# Mutating a nanobody against an N-acetyltransferase

A glutamate on a helix of the N-acetyltransferase from Ligilactobacillus saerimneri marks this binding site, where the backbone of a nanobody loop gathers around it.

Target sequence: MNFKHQGNNLHLCTPDGQLIASIGWISLPDVQAVVVERCWLRPGYDAQYLHTTMTTFFEHIVSQHLKILPLCPEMVTFLRHHPQGQELWLKKHTTLEES

Starting nanobody: QVQLVESGGGLVQAGGSLRLSCAASGRTSNTVLTGWFRQAPGKERESVAAIGRFGGTIHYADSVKGRFTISRDNSKNTVYLQMNSLKPEDTAVYYCAASTSVEEVDLSKYGYWGQGTQVTVSS

Co-folded model of the target and the binder:
């Protein structure tokens, strides 16, 4: 299984190119964040494949110094359970008066 | 700038074990993957193993699965390769590399490289 990063998509693929899991997002550069709009797992595959893909996505976002607005339920659950998930969760109501 | 320093290479008998270390320093917050690659004389450099910062990616080449284990200690900025049941065909220079990409097997995505450490497995 190999990861492919193509634009605003992270794919987990078999060596022959079959898509197993995918995370899709939209960039929000004005607030240094991404909106995660799609968390997808191929039917019949273990949920751990999607969890691994979300972990790799999270690692990428941390390395870019960005926050996450999770629109898909799987990403919401992921951020609640990740030790650093609350730190990366984009919050609407706390500190937006500074601009 | 990321600097990578390998250690732990040497001469070992077949069936033996070695543990390689890759210590990272500098601006490591932008790196996602640390990988081990190897190059035997007359061969192209090949991926051996890779690991993500939070364990999201763990990859092994088929030739080392079940014998090698990659691990990470983030408090020390160090990645380890435990090599067990070594074979003469594991003889190579082993390189630690770091990438800002999540594509673990793509050699061209690794922008930071160590100097390499020699591993020699005698029969």
């Amino acid at each position: 299984m190999n990861f492919k990063h193509q634009g605003n998509n992270l794919h987990l693929c078999t060596p022959d190119g079959q898509l197993i899991a995918s995370i899709g997002w939209i960039s929000l550069p004005d607030v240094q964040a991404v909106v995660v709009e799609r968390c997808w797992l191929r039917p019949g595959y273990d949920a751990q494949y999607l969890h691994t893909t979300m972990t790799t996505f999270f690692e990428h976002i941390v390395s870019q110094h960005l926050k996450i607005l999770p629109l898909c339920p799987e990403m919401v659950t992921f951020l609640r359970h990740h030790p650093q998930g609350q730190e990366l969760w984009l919050k609407k109501h706390t500190t937006l008066e500074e601009s | 700038q990321v600097q990578l320093v390998e250690s732990g290479g040497g001469l070992v008998q077949a069936g033996g074990s070695l543990r390689l270390s890759c210590a990272a320093s500098g601006r490591t917050s932008n790196t996602v993957l640390t990988g081990w690659f190897r190059q035997a004389p007359g061969k192209e450099r090949e991926s051996v193993a890779a690991i993500g910062r939070f364990g999201g990616t763990i990859h092994y080449a088929d030739s080392v699965k079940g014998r090698f284990t990659i691990s990470r200690d983030n408090s020390k900025n160090t990645v380890y390769l435990q090599m067990n049941s070594l074979k003469p065909e594991d003889t190579a220079v082993y390189y630690c590399a770091a990438s800002t990409s999540v594509e673990e097997v793509d050699l061209s995505k690794y922008g930071y490289w160590g100097q390499g450490t020699q591993v020699t497995v005698s029969s």

The structures and binding effects here are all model predictions, and experiments might show otherwise. Residues are numbered sequentially along each chain, without an antibody scheme.

The glutamate is target Glu59, which hydrogen-bonds to the backbone of binder Arg53, Phe54, Gly55 and Gly56 in CDR2, the second binding loop. CDR1 lies near the end of the same helix, while CDR3 reaches the target's N-terminal strand. Each variant is built on, and compared with, the best design so far.

## 1. Positions 30, 32 and 54

Q: What do the binder mutations Asn30→Gly, Val32→Thr and Phe54→Ile do?

A: Predicted affinity decreases. Originally, binder Asn30 hydrogen-bonds to target His65, Val32 rests against target Glu59, and Phe54 lies among target Phe58, Glu59, Val62, His82 and Gln84. The variant cannot be placed reliably, so the cause is unclear. The starting design stays.

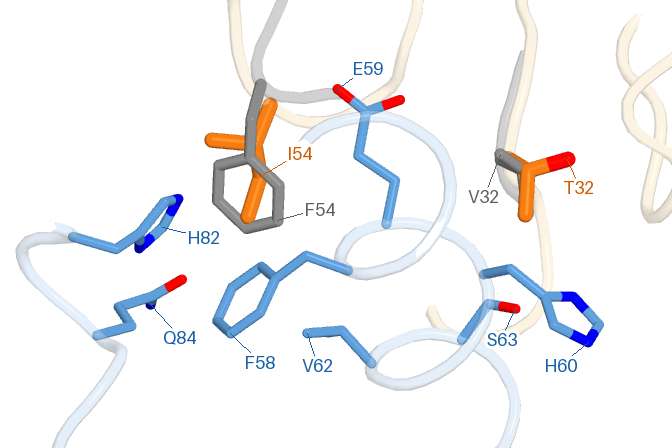
Phe54→Ile and Val32→Thr on the earlier pose, with old side chains gray, new ones orange, and target residues including Phe58, Glu59 and Val62 blue. Only one of the repeated predictions is pictured each time, with dashes for its possible hydrogen bonds; the text goes by what most predictions agree on, which may be fewer bonds.

## 2. Positions 29, 30 and 54

Q: How do Ser29→Ile, Asn30→Gln and Phe54→Ala fare?

A: The variant comes out far behind in the prediction, with no dependable structure. Binder Ser29 only grazes target Ser63 and His65, whereas the Phe54 ring makes broad contact. Trimming that ring to a methyl group is plausibly costly, though the CDR1 mutations may contribute.

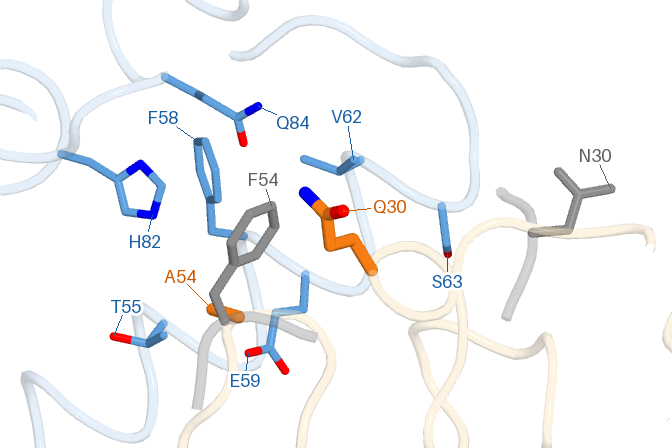
Phe54→Ala and Asn30→Gln on the earlier pose, with target Phe58, Val62 and Ser63.

## 3. Positions 53, 56 and 102

Q: What follows from Arg53→His, Gly56→Phe and Val102→Asp?

A: Predicted affinity is lower, and the binding geometry is uncertain. Both CDR2 mutations alter the loop holding target Glu59, while aspartate puts a charge where binder Val102 meets target Leu10, Thr56 and His60. Loop distortion or a partly buried charge could be responsible.

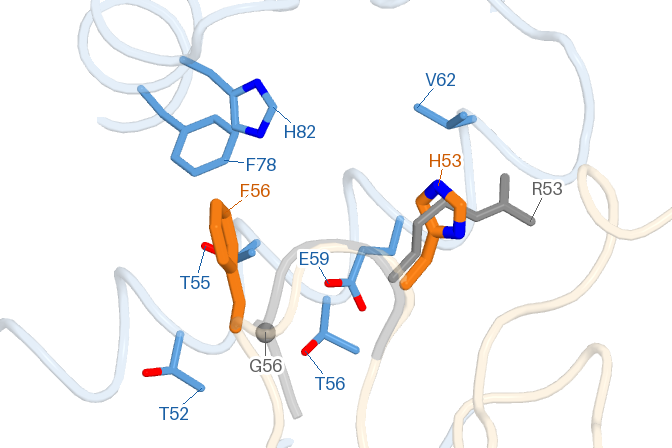
Gly56→Phe and Arg53→His on the earlier pose, with target Thr55, Thr56 and Glu59.

## 4. Positions 29, 31 and 54

Q: What about Ser29→Asn, Thr31→Met and Phe54→Tyr?

A: The set is predicted to be deleterious. Binder Ser29 and Thr31 only brush target Ser63, and tyrosine adds a hydroxyl to a ring already surrounded by target side chains. Crowding is possible, but there is no reliable pose to check.

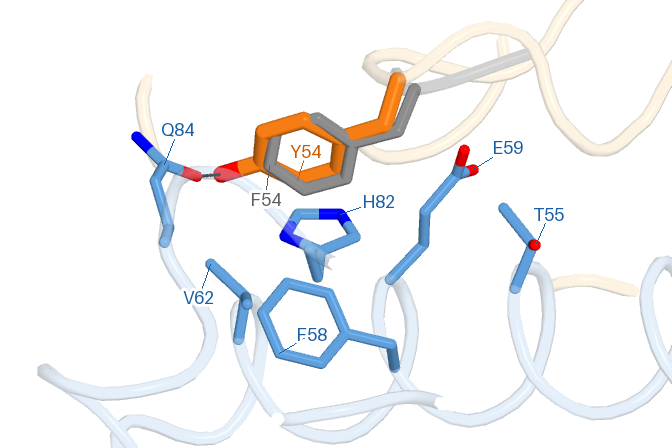
Phe54→Tyr with target Phe58, Val62, His82 and Gln84.

## 5. Positions 29, 30 and 57

Q: What happens with Ser29→Gly, Asn30→Gly and Thr57→Ile?

A: Predicted affinity increases, and all three mutations are carried forward. Neither glycine keeps a steady contact, so the hydrogen bond to target His65 goes. Binder Thr57 lies against target Phe3 and hydrogen-bonds to Thr56, whereas Ile57 merely skims target Thr52 and Thr55.

The nanobody also shifts: its Val32 gains contact with target Ser63 and its Ile58 with target Phe3 and Thr56, while its Phe54 leaves target Phe58. The new packing may outweigh the lost hydrogen bonds, but no single mutation can be credited.

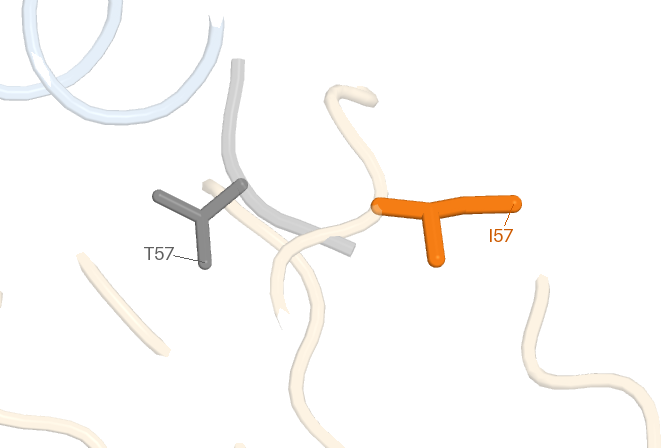
Thr57→Ile, with the old binder laid onto the new pose and no target residue near enough to draw.

## 6. Positions 57, 58 and 104

Q: How does the design respond to Ile57→Thr, Ile58→Thr and Glu104→Tyr?

A: Predicted affinity decreases sharply, and no trustworthy pose emerges. Binder Ile58 covers target Phe3, Thr55 and Thr56, while binder Glu104 touches the same phenylalanine and hydrogen-bonds to its backbone. A smaller, polar threonine and a bulky tyrosine may together disturb that patch.

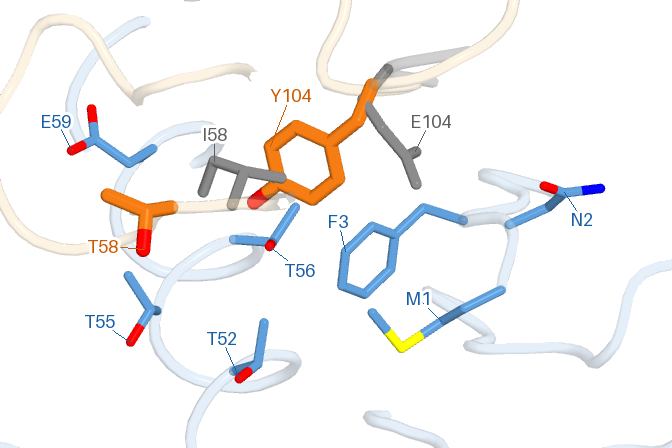
Ile58→Thr and Glu104→Tyr on the earlier pose, with target Asn2, Phe3 and Thr56.

## 7. Position 54

Q: What does Phe54→Leu do alone?

A: Predicted affinity is much higher, making this the best design so far. Leucine keeps the backbone hydrogen bond to target Glu59 and the packing against Glu59 and Val62, and regains target Phe58. Elsewhere, binder Glu104 picks up target Asn2. A smaller, more flexible side chain probably fits this helix face better than a rigid ring.

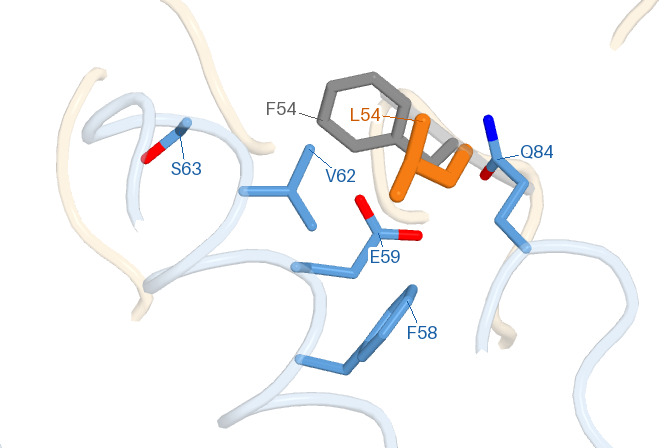
Phe54→Leu with target Phe58, Glu59 and Val62.

## 8. Positions 53, 58 and 103

Q: Where do Arg53→Tyr, Ile58→His and Glu103→Thr leave the design?

A: It comes out far behind in the prediction, its placement unresolved. Besides altering the loop around target Glu59, the set puts a polar ring beside target Phe3. It also shortens binder Glu103, which lies along target Lys4 and His5 and hydrogen-bonds to the His5 backbone. Any of these could matter.

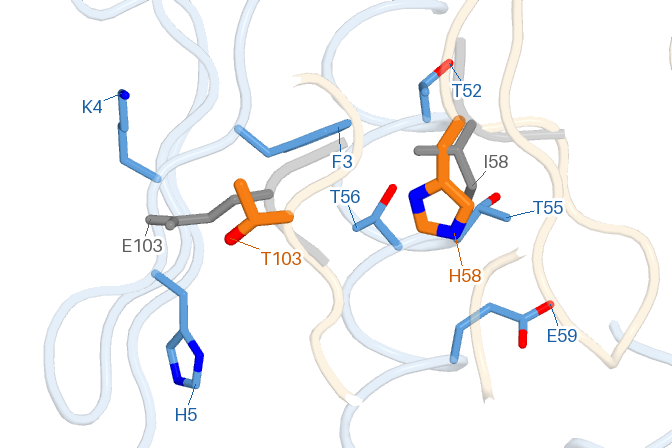
Ile58→His and Glu103→Thr on the earlier pose, with target Phe3, Lys4 and His5.

## 9. Position 53

Q: What is the effect of Arg53→Lys?

A: It is predicted to be strongly deleterious. Lysine retains both the positive charge and the backbone hydrogen bond to target Glu59, so the contacts do not explain the result. Arginine's flat guanidinium group may help support the binder's own loop.

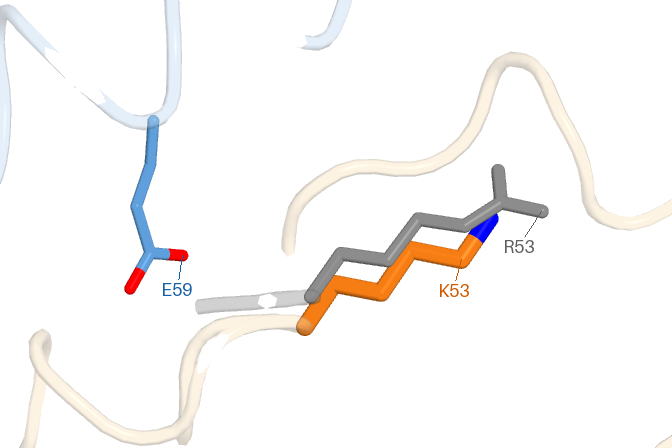
Arg53→Lys with target Glu59.

## 10. Position 54

Q: How does Leu54→Gln compare?

A: It is predicted to be roughly neutral, and leucine stays. Glutamine keeps the contacts with target Glu59 and Val62, loses target Phe58, and hydrogen-bonds to target Gln84. The polar contact may offset the lost packing, suggesting that moderate size and flexibility matter more here than hydrophobicity alone.

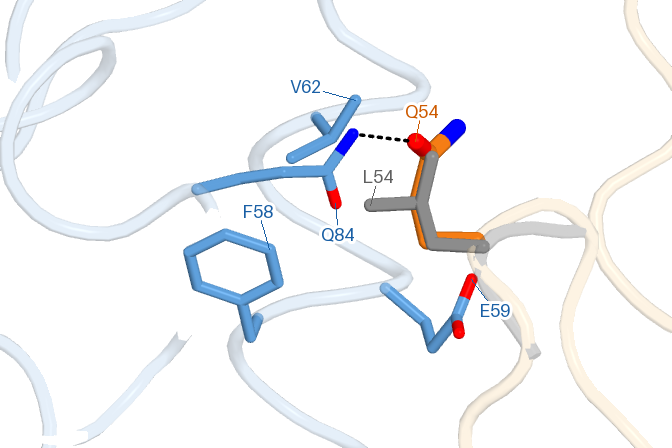
Leu54→Gln with target Phe58, Glu59, Val62 and Gln84.

## 11. Position 53

Q: What does Arg53→His do by itself?

A: Predicted affinity is much lower. The complex is too uncertain to show whether the backbone bond to target Glu59 survives. Histidine is shorter and mostly uncharged, but lysine's result suggests that arginine supplies something beyond charge.

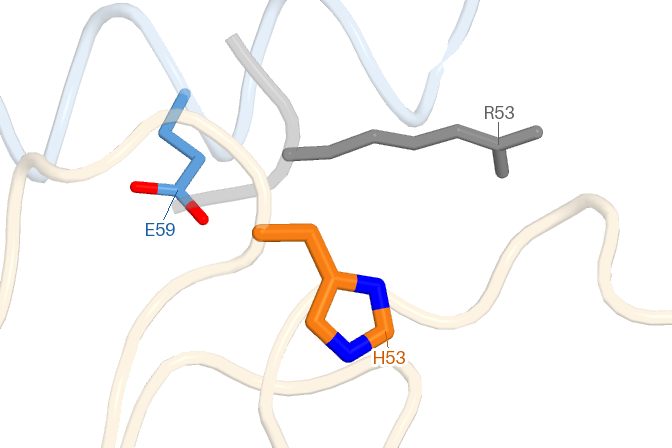
Arg53→His with target Glu59.

## 12. Positions 55, 102 and 105

Q: What comes of Gly55→His, Val102→Glu and Val105→Leu?

A: Predicted affinity decreases greatly, with no clear binding arrangement. Binder Gly55 bonds to target Glu59, Val102 sits against target Thr56 and His60, and Val105 touches target Asn2. Histidine may strain the CDR2 turn, and glutamate may be costly to bury, but their effects cannot be separated.

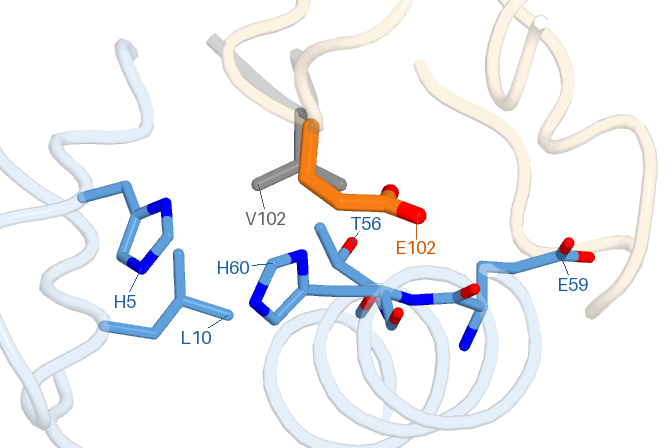
Val102→Glu on the earlier pose, with target Leu10, Thr56 and His60.

## 13. Positions 54, 58 and 104

Q: How do Leu54→Phe, Ile58→Thr and Glu104→Arg perform?

A: They come out far behind in the prediction, and the new contacts are unknown. Phenylalanine undoes the mutation of variant 7, threonine offers target Phe3 less nonpolar surface, and arginine reverses the charge beside target Asn2 and Phe3. All three may contribute.

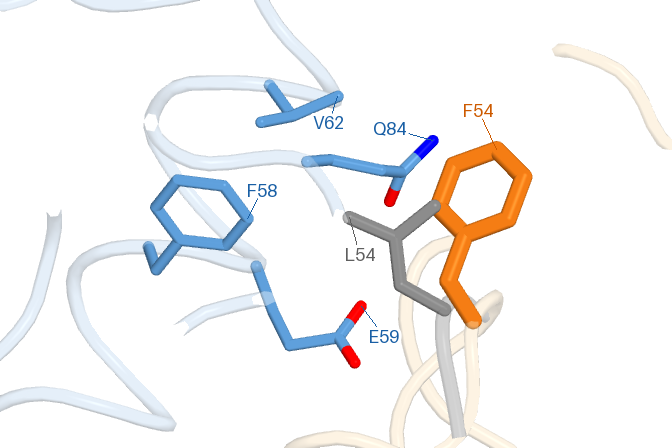
Leu54→Phe on the earlier pose, with target Phe58, Glu59 and Val62.

## 14. Positions 52, 57 and 58

Q: What changes with Gly52→Ser, Ile57→Leu and Ile58→Val?

A: Predicted affinity is far lower. Binder Ser52 gains a hydrogen bond to target Glu59, and Leu57 settles against target Phe3 and Thr56, where their predecessors make only glancing contacts with the target. However, binder Val58 has no steady contact, and Glu104 loses its packing against target Asn2 and Phe3. The gains apparently cannot replace what is lost.

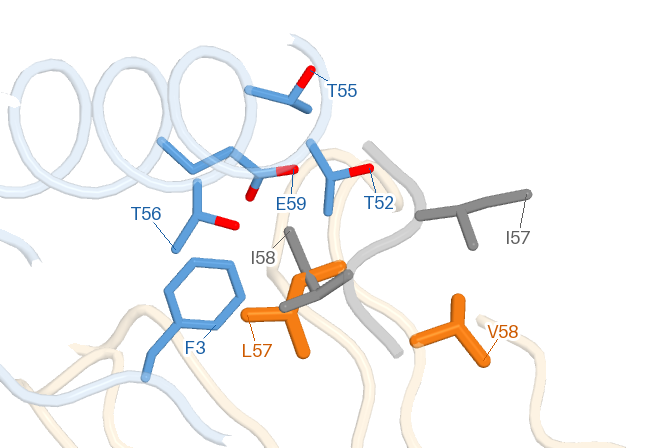
Ile58→Val and Ile57→Leu with target Phe3, Thr55 and Thr56.

## 15. Positions 56, 58 and 102

Q: What about Gly56→Leu, Ile58→Tyr and Val102→Pro?

A: The combination is predicted to be highly deleterious, and it yields no credible pose. Leucine adds bulk near target Glu59, tyrosine enlarges the side chain facing target Phe3, and proline constrains CDR3 beside target Thr56 and His60. Each could spoil the fit.

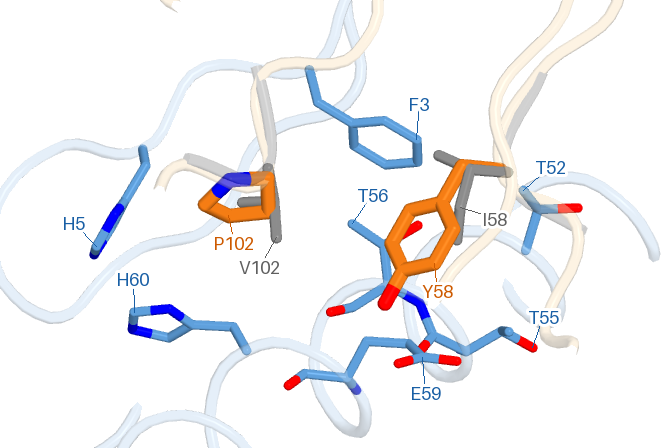
Ile58→Tyr and Val102→Pro on the earlier pose, with target Phe3, Thr56 and His60.

## 16. Position 56

Q: What does Gly56→Asp do alone?

A: Predicted affinity decreases steeply, leaving the nanobody's position in doubt. Glycine permits backbone angles that other residues disfavor, which may let it bond to target Glu59. Aspartate would restrict that freedom and might also repel the glutamate.

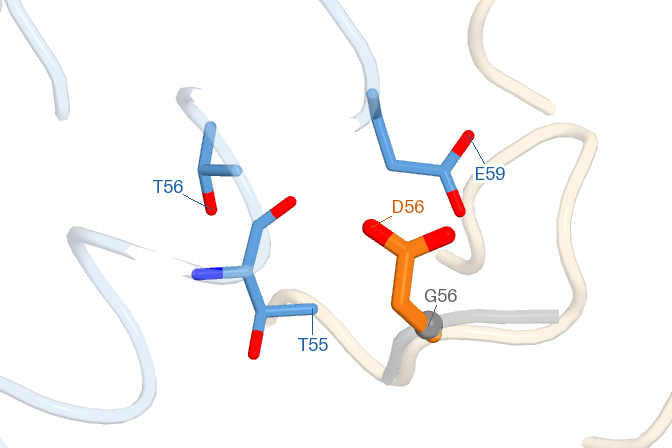
Gly56→Asp on the earlier pose, with target Thr55, Thr56 and Glu59.

## 17. Positions 32, 55 and 103

Q: How do Val32→Asn, Gly55→Lys and Glu103→Leu fare?

A: The variant comes out far behind in the prediction and cannot be positioned reliably. Asparagine makes the contact with target Glu59 and Ser63 polar, lysine replaces a turn glycine, and leucine's side chain cannot hydrogen-bond to the target His5 backbone. The cost may be shared.

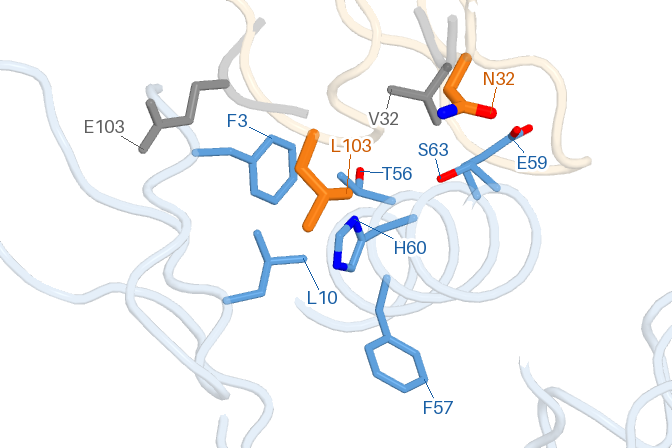
Glu103→Leu and Val32→Asn on the earlier pose, with target Phe3, Glu59, His60 and Ser63.

## 18. Position 56

Q: What is the effect of Gly56→Arg?

A: Predicted affinity is much lower. Instead of pairing with target Glu59, the arginine appears in a different pose, hydrogen-bonding to target Glu37 and lying against Glu37 and Cys72. Since both charges fare poorly here, the likely problem is having a side chain at all.

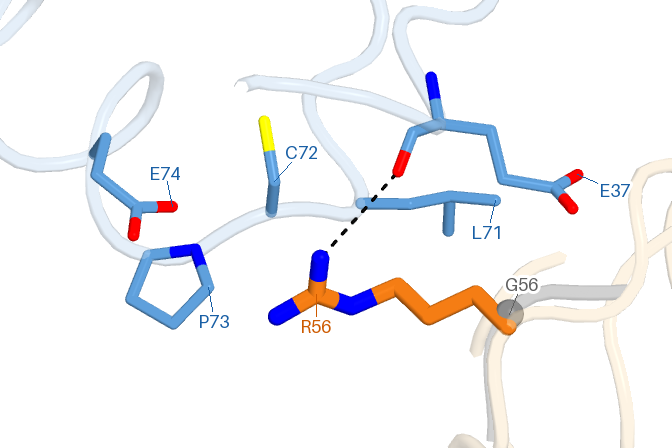
Gly56→Arg, with the old binder laid onto the new pose, beside target Glu37 and Cys72.

## 19. Positions 56, 103 and 104

Q: What follows from Gly56→Asn, Glu103→Tyr and Glu104→Phe?

A: The set is predicted to be strongly deleterious, with no settled geometry. The binder's glutamates hydrogen-bond to the backbone of target His5 and Phe3, an arrangement aromatic rings are unlikely to reproduce. Losing binder Gly56 could also account for the result by itself.

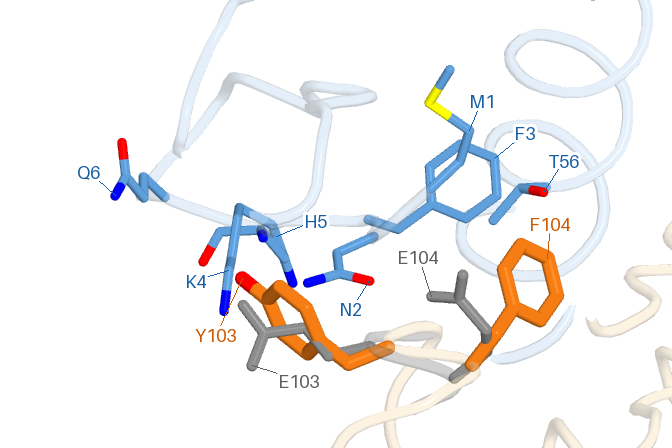
Glu103→Tyr and Glu104→Phe on the earlier pose, with target Asn2, Phe3, Lys4 and His5.

## What this target wants from a binder

The best design overall is variant 7, which carries Ser29→Gly, Asn30→Gly, Phe54→Leu and Thr57→Ile. Its predicted affinity is much higher than that of the starting design, and its interface is modelled with moderate confidence.

Final nanobody: QVQLVESGGGLVQAGGSLRLSCAASGRTGGTVLTGWFRQAPGKERESVAAIGRLGGIIHYADSVKGRFTISRDNSKNTVYLQMNSLKPEDTAVYYCAASTSVEEVDLSKYGYWGQGTQVTVSS

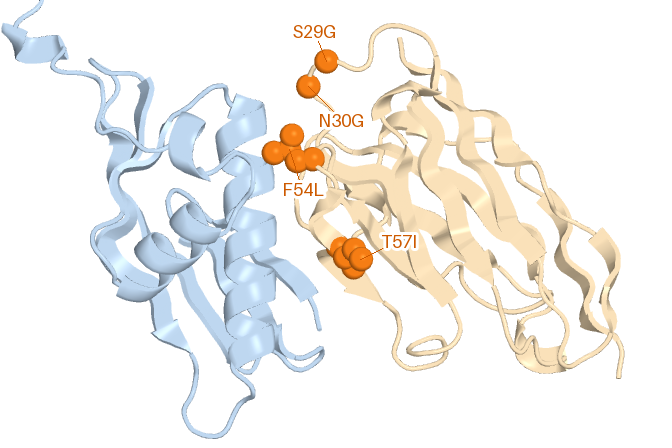
The whole final complex, with the target pale blue, the binder pale orange, and side chains that differ from the start as orange spheres.

The predictions favor a CDR2 turn whose backbone, from binder positions 53 to 56, holds target Glu59. Single mutations give the clearest guidance: arginine at 53, glycine at 56, and a medium-sized, flexible side chain at 54, either leucine reaching target Phe58 or glutamine reaching target Gln84.

Evidence elsewhere comes from combined mutations and is less certain. It favors keeping binder Gly55 in the turn, hydrophobic Ile58 against target Phe3, Thr55 and Thr56, and compact valines at binder positions 32 and 102 against the helix. Binder Glu103 and Glu104 supply hydrogen bonds to the backbone of the target's N-terminal strand.

The predictions disfavor adding side chains to the turn's glycines, replacing binder Arg53 even with lysine, and placing an aromatic ring at 54. More tentatively, they disfavor a negative charge at binder position 102, removing the glutamates at 103 and 104, and trading Ile58's packing for new contacts nearby.